The binder covered a patch of dihydrofolate reductase, from the Bacteroidota/Chlorobiota group, made up of several strands, their adjoining loops and the edge of a helix. Leucine, valine, proline and isoleucine gave part of this surface a hydrophobic character, while charged and polar side chains lay nearby.

Target sequence: MKVCLIVAHDPNLVIGHEGGLPWRIKEDLAFFKKTTMGAPIIMGRNVFSDIGGKPLPGRKNIVVSSTLSSQETQTDVYATFEEALHAAKAYAKEQSTDLFLIGGRRIYEEGLTIADRLYITEVLEPYEGDTTFPEYRNEINTVWECTSVTPGDEVIYKVYDRKSSI

Starting binder, an 80-residue minibinder: MTAEEQLEAFQELARKVARAFAKARSREQRQDLTELLMQVEEAIQRVRERRRRRGGGGDEEEAEQTLDNIREALEELLQQ

The binder met the target through helix 1, with contacts from R15 to F21, and helix 2, with contacts from L37 to R52. Each design was made from, and compared with, the best one so far, called the template. All structures and effects described here were predicted by a model, and none was tested by experiment.

## Design 1: Q45N

Q45, on helix 2, rested against target I140 and was shortened to asparagine. Predicted binding was essentially unchanged, so the template stayed. N45 only grazed target N141. Binder T34 gained contact with target P151 while binder E49 lost its hydrogen bond to target N141, shifts that may have offset each other.

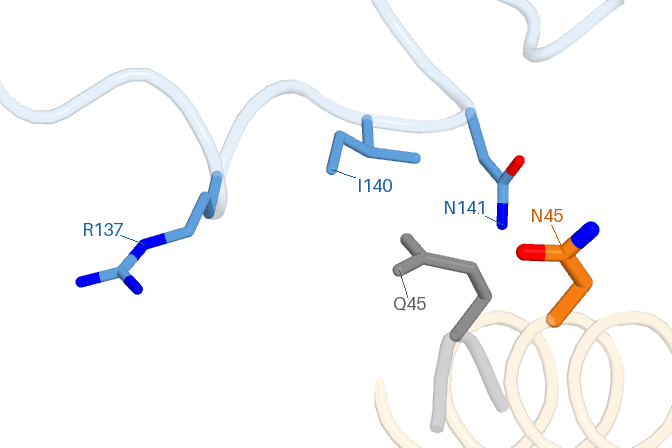
Q45N near target R137, I140 and N141, with the old side chain gray, the new one orange and target residues blue. Here and below, any dashes link polar atoms that lie close in one sampled model; some don't hold up in repeat predictions, and the text doesn't count them.

## Design 2: R48W

Tryptophan replaced R48 on helix 2, which lay against the similarly charged target R137. The modelled interface was about as good as before, and the change was not kept. W48 touched target R137 and N138, but removing the like charge apparently brought no net benefit in this setting.

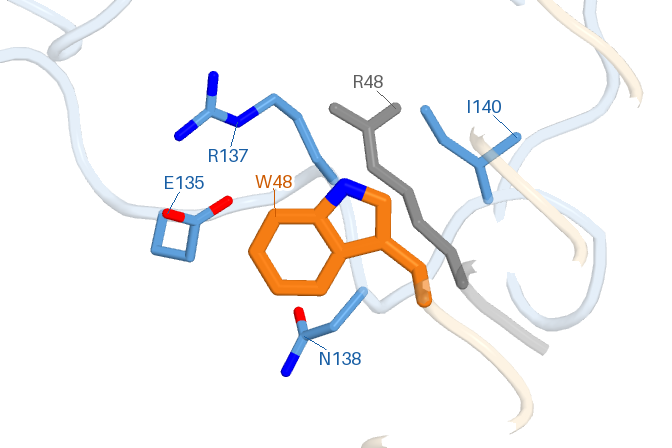
R48W beside target E135, R137, N138 and I140.

## Design 3: L33F

L33, a helix 2 residue with no consistent target contact, became phenylalanine. This left predicted binding much the same, and leucine was retained. The ring found no lasting partner on the target either, which probably explained the indifference.

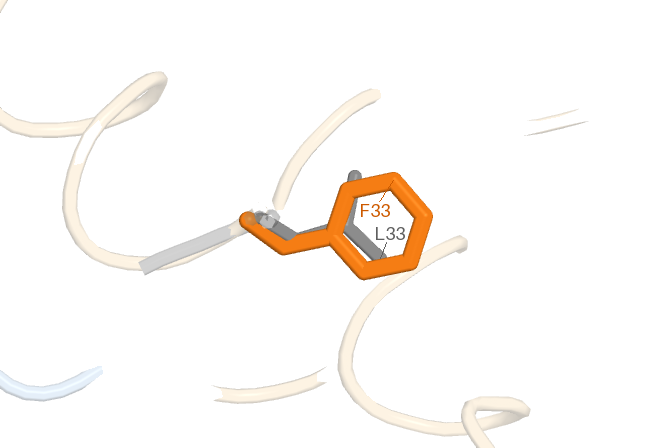
L33F, with no target residue near enough to be drawn.

## Design 4: R15S, T34G, Q45S

Three side chains were cut back. R15 on helix 1 had leaned on target L124; on helix 2, T34 had skimmed target V149 and P151, and Q45 had met target I140. The design was a poorer predicted binder and was dropped. It could not be placed reliably on the target. Lost contact area or the helix-weakening tendency of glycine might have contributed, but the changes could not be judged separately.

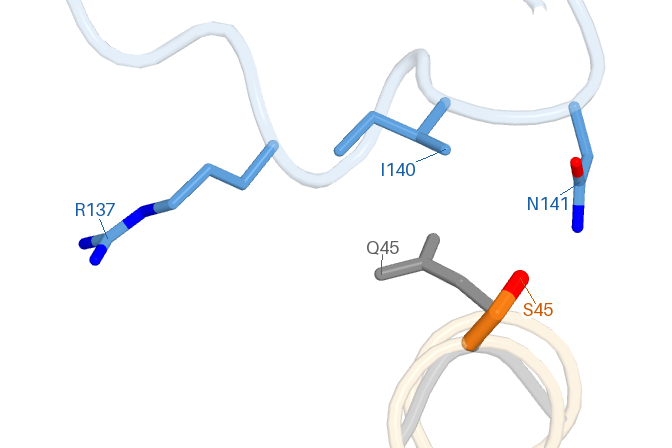
Q45S near target R137, I140 and N141, with the variant laid onto the template's pose.

## Design 5: A18V, R48W, R52A

A18 on helix 1, which touched target L124 and I156, grew to valine. On helix 2, R48 beside target R137 became tryptophan, and R52, hydrogen-bonded to the backbone of target N138, became alanine. The modelled interface improved greatly, and this design became the template.

V18 kept alanine's partners and also reached target P151. W48 spread across target E135, R137 and N138, while A52 hardly reached that asparagine. Binder R15 gained a hydrogen bond to the backbone of target L124, and binder R19 a salt bridge to target E154. Since R48W alone had been neutral, fuller hydrophobic packing by valine was a plausible cause, although this design did not isolate it.

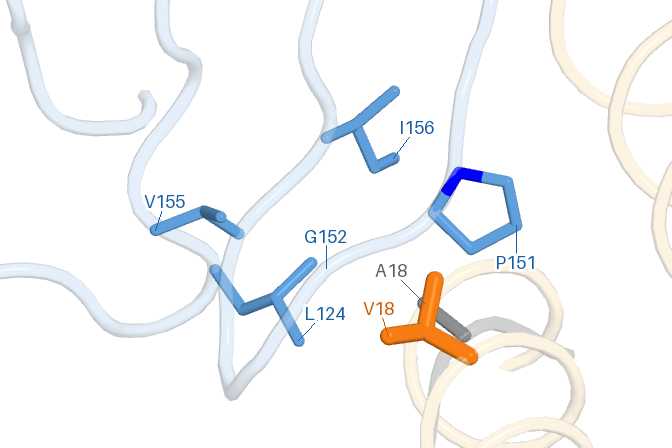
A18V among target L124, P151, G152, V155 and I156.

## Design 6: Q11A, V18A, E49R

On helix 1, alanine replaced both Q11, which brushed target P11, and V18, which sat against target L124, P151 and I156. On helix 2, arginine replaced E49, the hydrogen-bond partner of target N141. Predicted binding was sharply reduced, and the template stood. No dependable bound arrangement emerged. Shrinking V18 may have loosened the packing, though the charge reversal at 49 or the loss of Q11 could also have mattered.

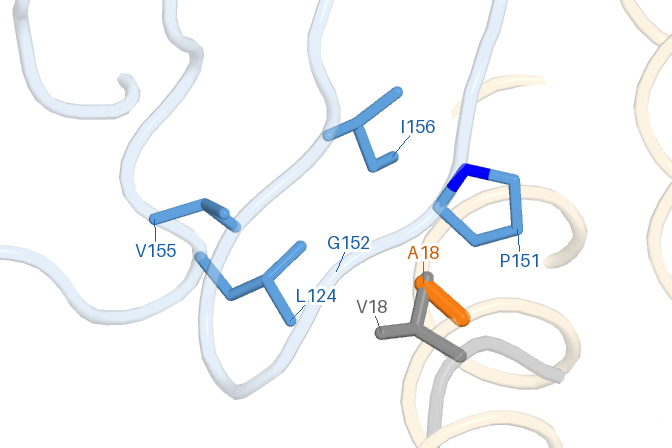
V18A with target L124, P151 and I156 around it.

## Design 7: V18L

V18, nestled among target L124, P151 and I156, was lengthened to leucine. The result was a much poorer predicted binder, and valine stayed. L18 kept those neighbors and added target V155, but binder R19 lost its salt bridges to target E125 and E154, and binder L37 parted from target V149. The longer side chain probably shifted the helices, gaining local contact at the expense of the wider fit.

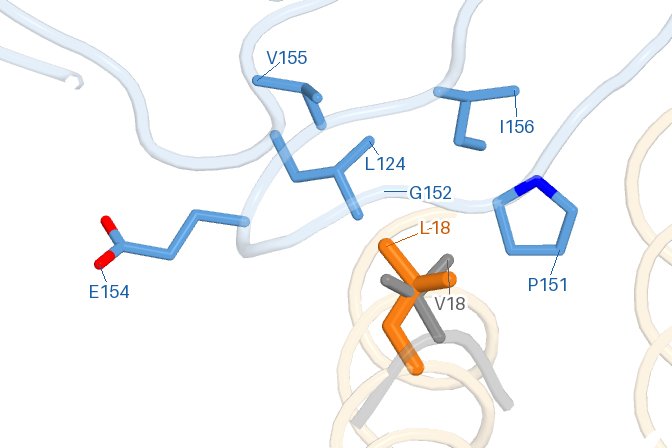
V18L facing target L124, P151, E154, V155 and I156.

## Design 8: L37E

Glutamate took the place of L37 on helix 2, which covered target V149, P151 and I156. The modelled interface deteriorated severely, and the change was discarded. The binder's position became uncertain. A carboxylate on this nonpolar surface would have had to shed water without gaining a charged partner, a likely source of the penalty.

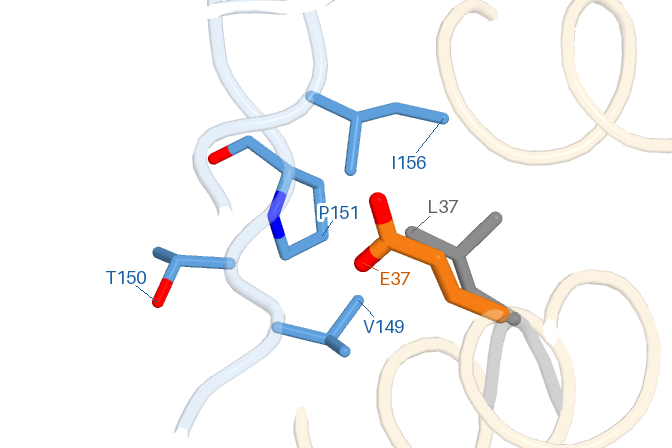
L37E near target V149, T150, P151 and I156, with the variant laid onto the template's pose.

## Design 9: V18L, F21L, A52N

Leucine replaced two helix 1 residues: V18, against target L124, P151 and I156, and F21, against target P151. A52, just within reach of target N138, became asparagine. Predicted binding was greatly reduced, so none of these was carried forward. The model found no convincing placement. V18L had been very damaging alone and may have sufficed, leaving the roles of the other changes unresolved.

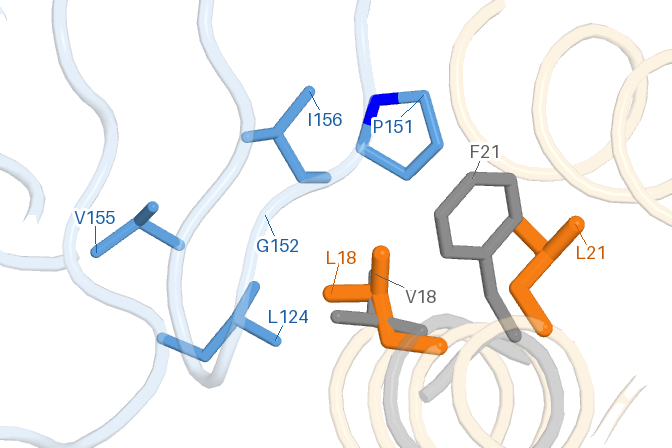
V18L and F21L beside target L124, P151 and I156.

## Design 10: R19Y

R19 on helix 1, salt-bridged to target E125 and E154, was changed to tyrosine. This made a poorer predicted binder, and arginine was kept. Y19 hydrogen-bonded to target E125, but a neutral hydroxyl was probably a weak substitute for a positive charge between acidic loops. Binder R15 also lost its hydrogen bond to target L124, and binder V18 its contact with target P151.

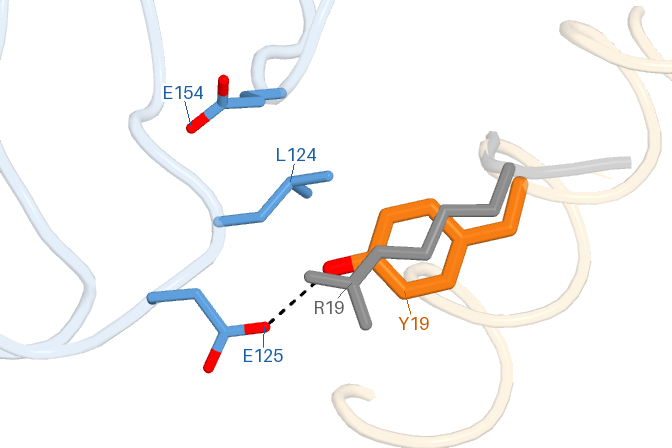
R19Y near target L124, E125 and E154.

## Design 11: V18F

Phenylalanine was put in place of V18, the neighbor of target L124, P151 and I156. The modelled interface deteriorated drastically, leaving the template as it was. There was no trustworthy complex from which to read contacts, but the rigid ring was probably too large for the space.

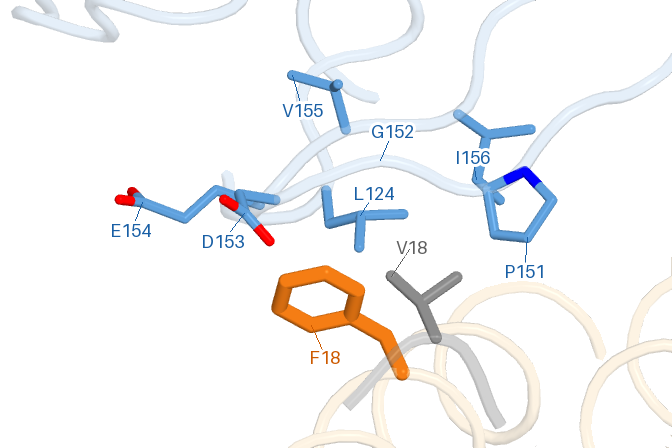
V18F with target L124 and the stretch from P151 to I156.

## Design 12: F21L

F21, whose ring lay on target P151, became leucine. Predicted binding was reduced, and phenylalanine stayed. L21 still touched the proline, yet binder V18 no longer did, and binder L37 drew away from target V149 and I156. Aromatic rings often stack well on proline, and this one may have helped to seat the neighboring side chains.

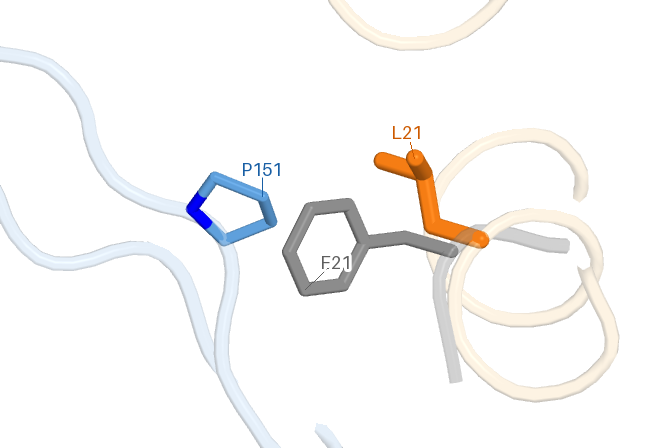
F21L next to target P151.

## Design 13: V18A

V18 alone was returned to alanine, trimming the side chain that met target L124, P151 and I156. The design was a far poorer predicted binder and was set aside. It had no well-defined position on the target, even with W48 and A52 still present. This reversal showed that the gain in design 5 depended on valine, probably because it filled space that alanine left empty.

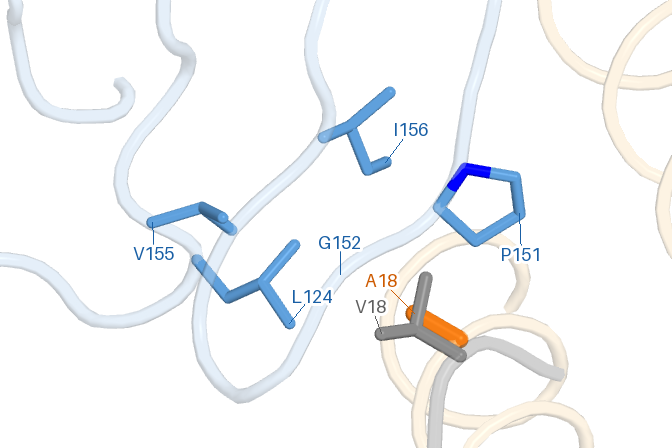
V18A among target L124, P151, G152, V155 and I156.

## Design 14: I44K

I44 on helix 2, which had no persistent contact with the target, was exchanged for lysine. The modelled interface improved, making this the new template.

K44 only lightly touched target E122. Binder Q11 gained a hydrogen bond to the backbone of target L124, and binder R15 and E41 settled against target E125 and I156, respectively. However, binder V18 lost target P151 and I156, and binder R19 lost target E154. These mixed contacts gave no clear explanation, though a positive charge may have eased the repulsion between binder E41 and target E122.

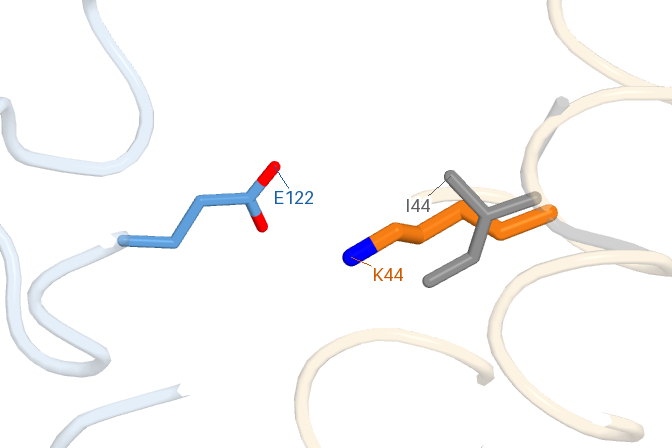
I44K beside target E122.

## Design 15: Q45N

Q45, which now touched target I140 and hydrogen-bonded to the backbone of target R137, was again shortened to asparagine. Predicted binding was improved, and the design became the template.

N45 stayed on target I140. Binder V18 regained target P151 and I156, and binder R19 its salt bridge to target E154, although binder E41 left target I156 and binder W48 lost a hydrogen bond to target N138. The shorter amide may have let helix 1 settle back. The same change had been neutral in design 1, so its value depended on the surrounding sequence.

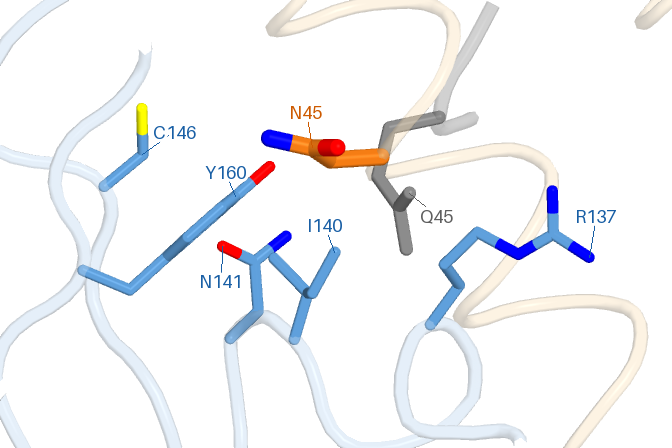
Q45N near target R137, I140, N141, C146 and Y160.

## Design 16: N45L

N45, resting on target I140, gave way to the similarly sized but nonpolar leucine. The modelled interface deteriorated, so asparagine remained. L45 still met target I140, and binder E41 and W48 recovered the contacts they had just lost. Meanwhile, binder V18, R19 and E41 separated from target P151, E154 and V149, respectively. Leucine perhaps favored a seating of helix 2 that suited helix 1 less well.

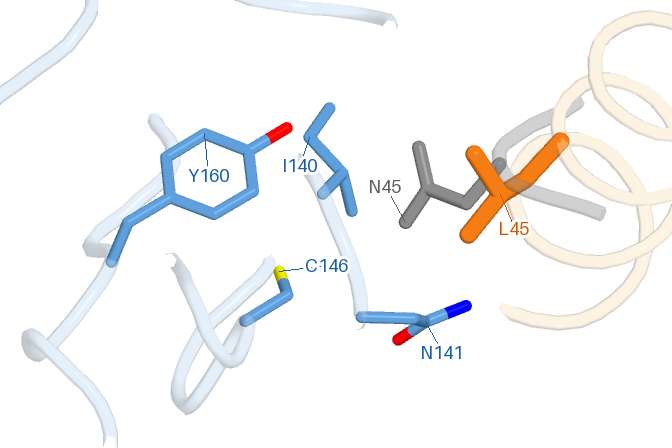
N45L beside target I140, N141, C146 and Y160.

## Design 17: M38Q

M38 on helix 2, lying over the target strand at S148 and V149, became glutamine. Predicted binding was about the same, and the change was not adopted. Q38 touched target V149 and hydrogen-bonded to its backbone, while binder E49 gained packing against target N141. The new bond may merely have made up for methionine's lost contact and the cost of taking an amide out of water.

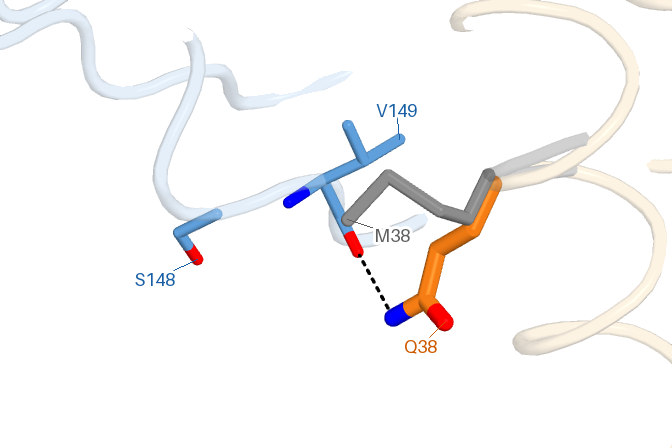
M38Q next to target S148 and V149.

## The resulting binder

Design 15 was the best overall, a far better predicted binder than the starting sequence, with a confidently modelled interface. It carried A18V, I44K, Q45N, R48W and R52A.

Final sequence: MTAEEQLEAFQELARKVVRAFAKARSREQRQDLTELLMQVEEAKNRVWERRARRGGGGDEEEAEQTLDNIREALEELLQQ

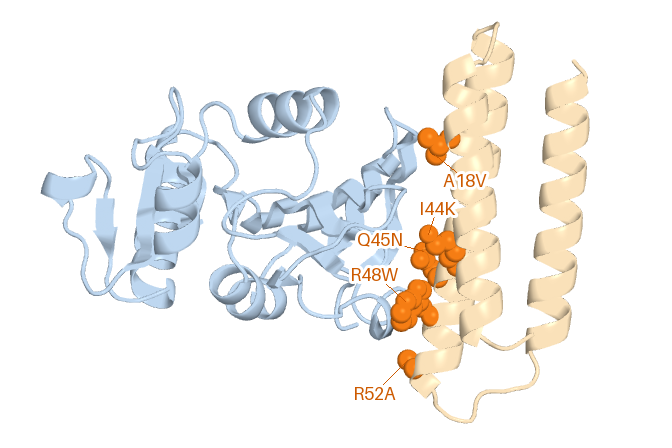
The whole final complex, with the target pale blue, the binder pale orange and side chains that differ from the start as orange spheres.

## What the target wanted

The predictions favored a closely fitted hydrophobic center over target L124, V149, P151 and I156. At binder position 18 this meant valine, with alanine apparently too small and leucine and phenylalanine too large. Phenylalanine did better than leucine at 21, and leucine far better than glutamate at 37.

Around that center, they favored complementary charges. In the final model, binder R15 paired with target E125, R19 with target E125 and E154, E41 with target K158, and K44 with target E122. Farther along helix 2, a short amide at 45 suited target I140 once the other changes were present. Binder W48 lay on target E135 and R137, although neither it nor A52 was shown to help alone. Positions 33 and 38 tolerated the one substitution tried at each.

The changes to avoid, according to the predictions, were resizing V18, removing the ring at 21, putting an acid at 37, neutralizing R19 and swapping N45 for leucine. An added local contact was worth little when the hydrophobic packing and salt bridges around it came apart.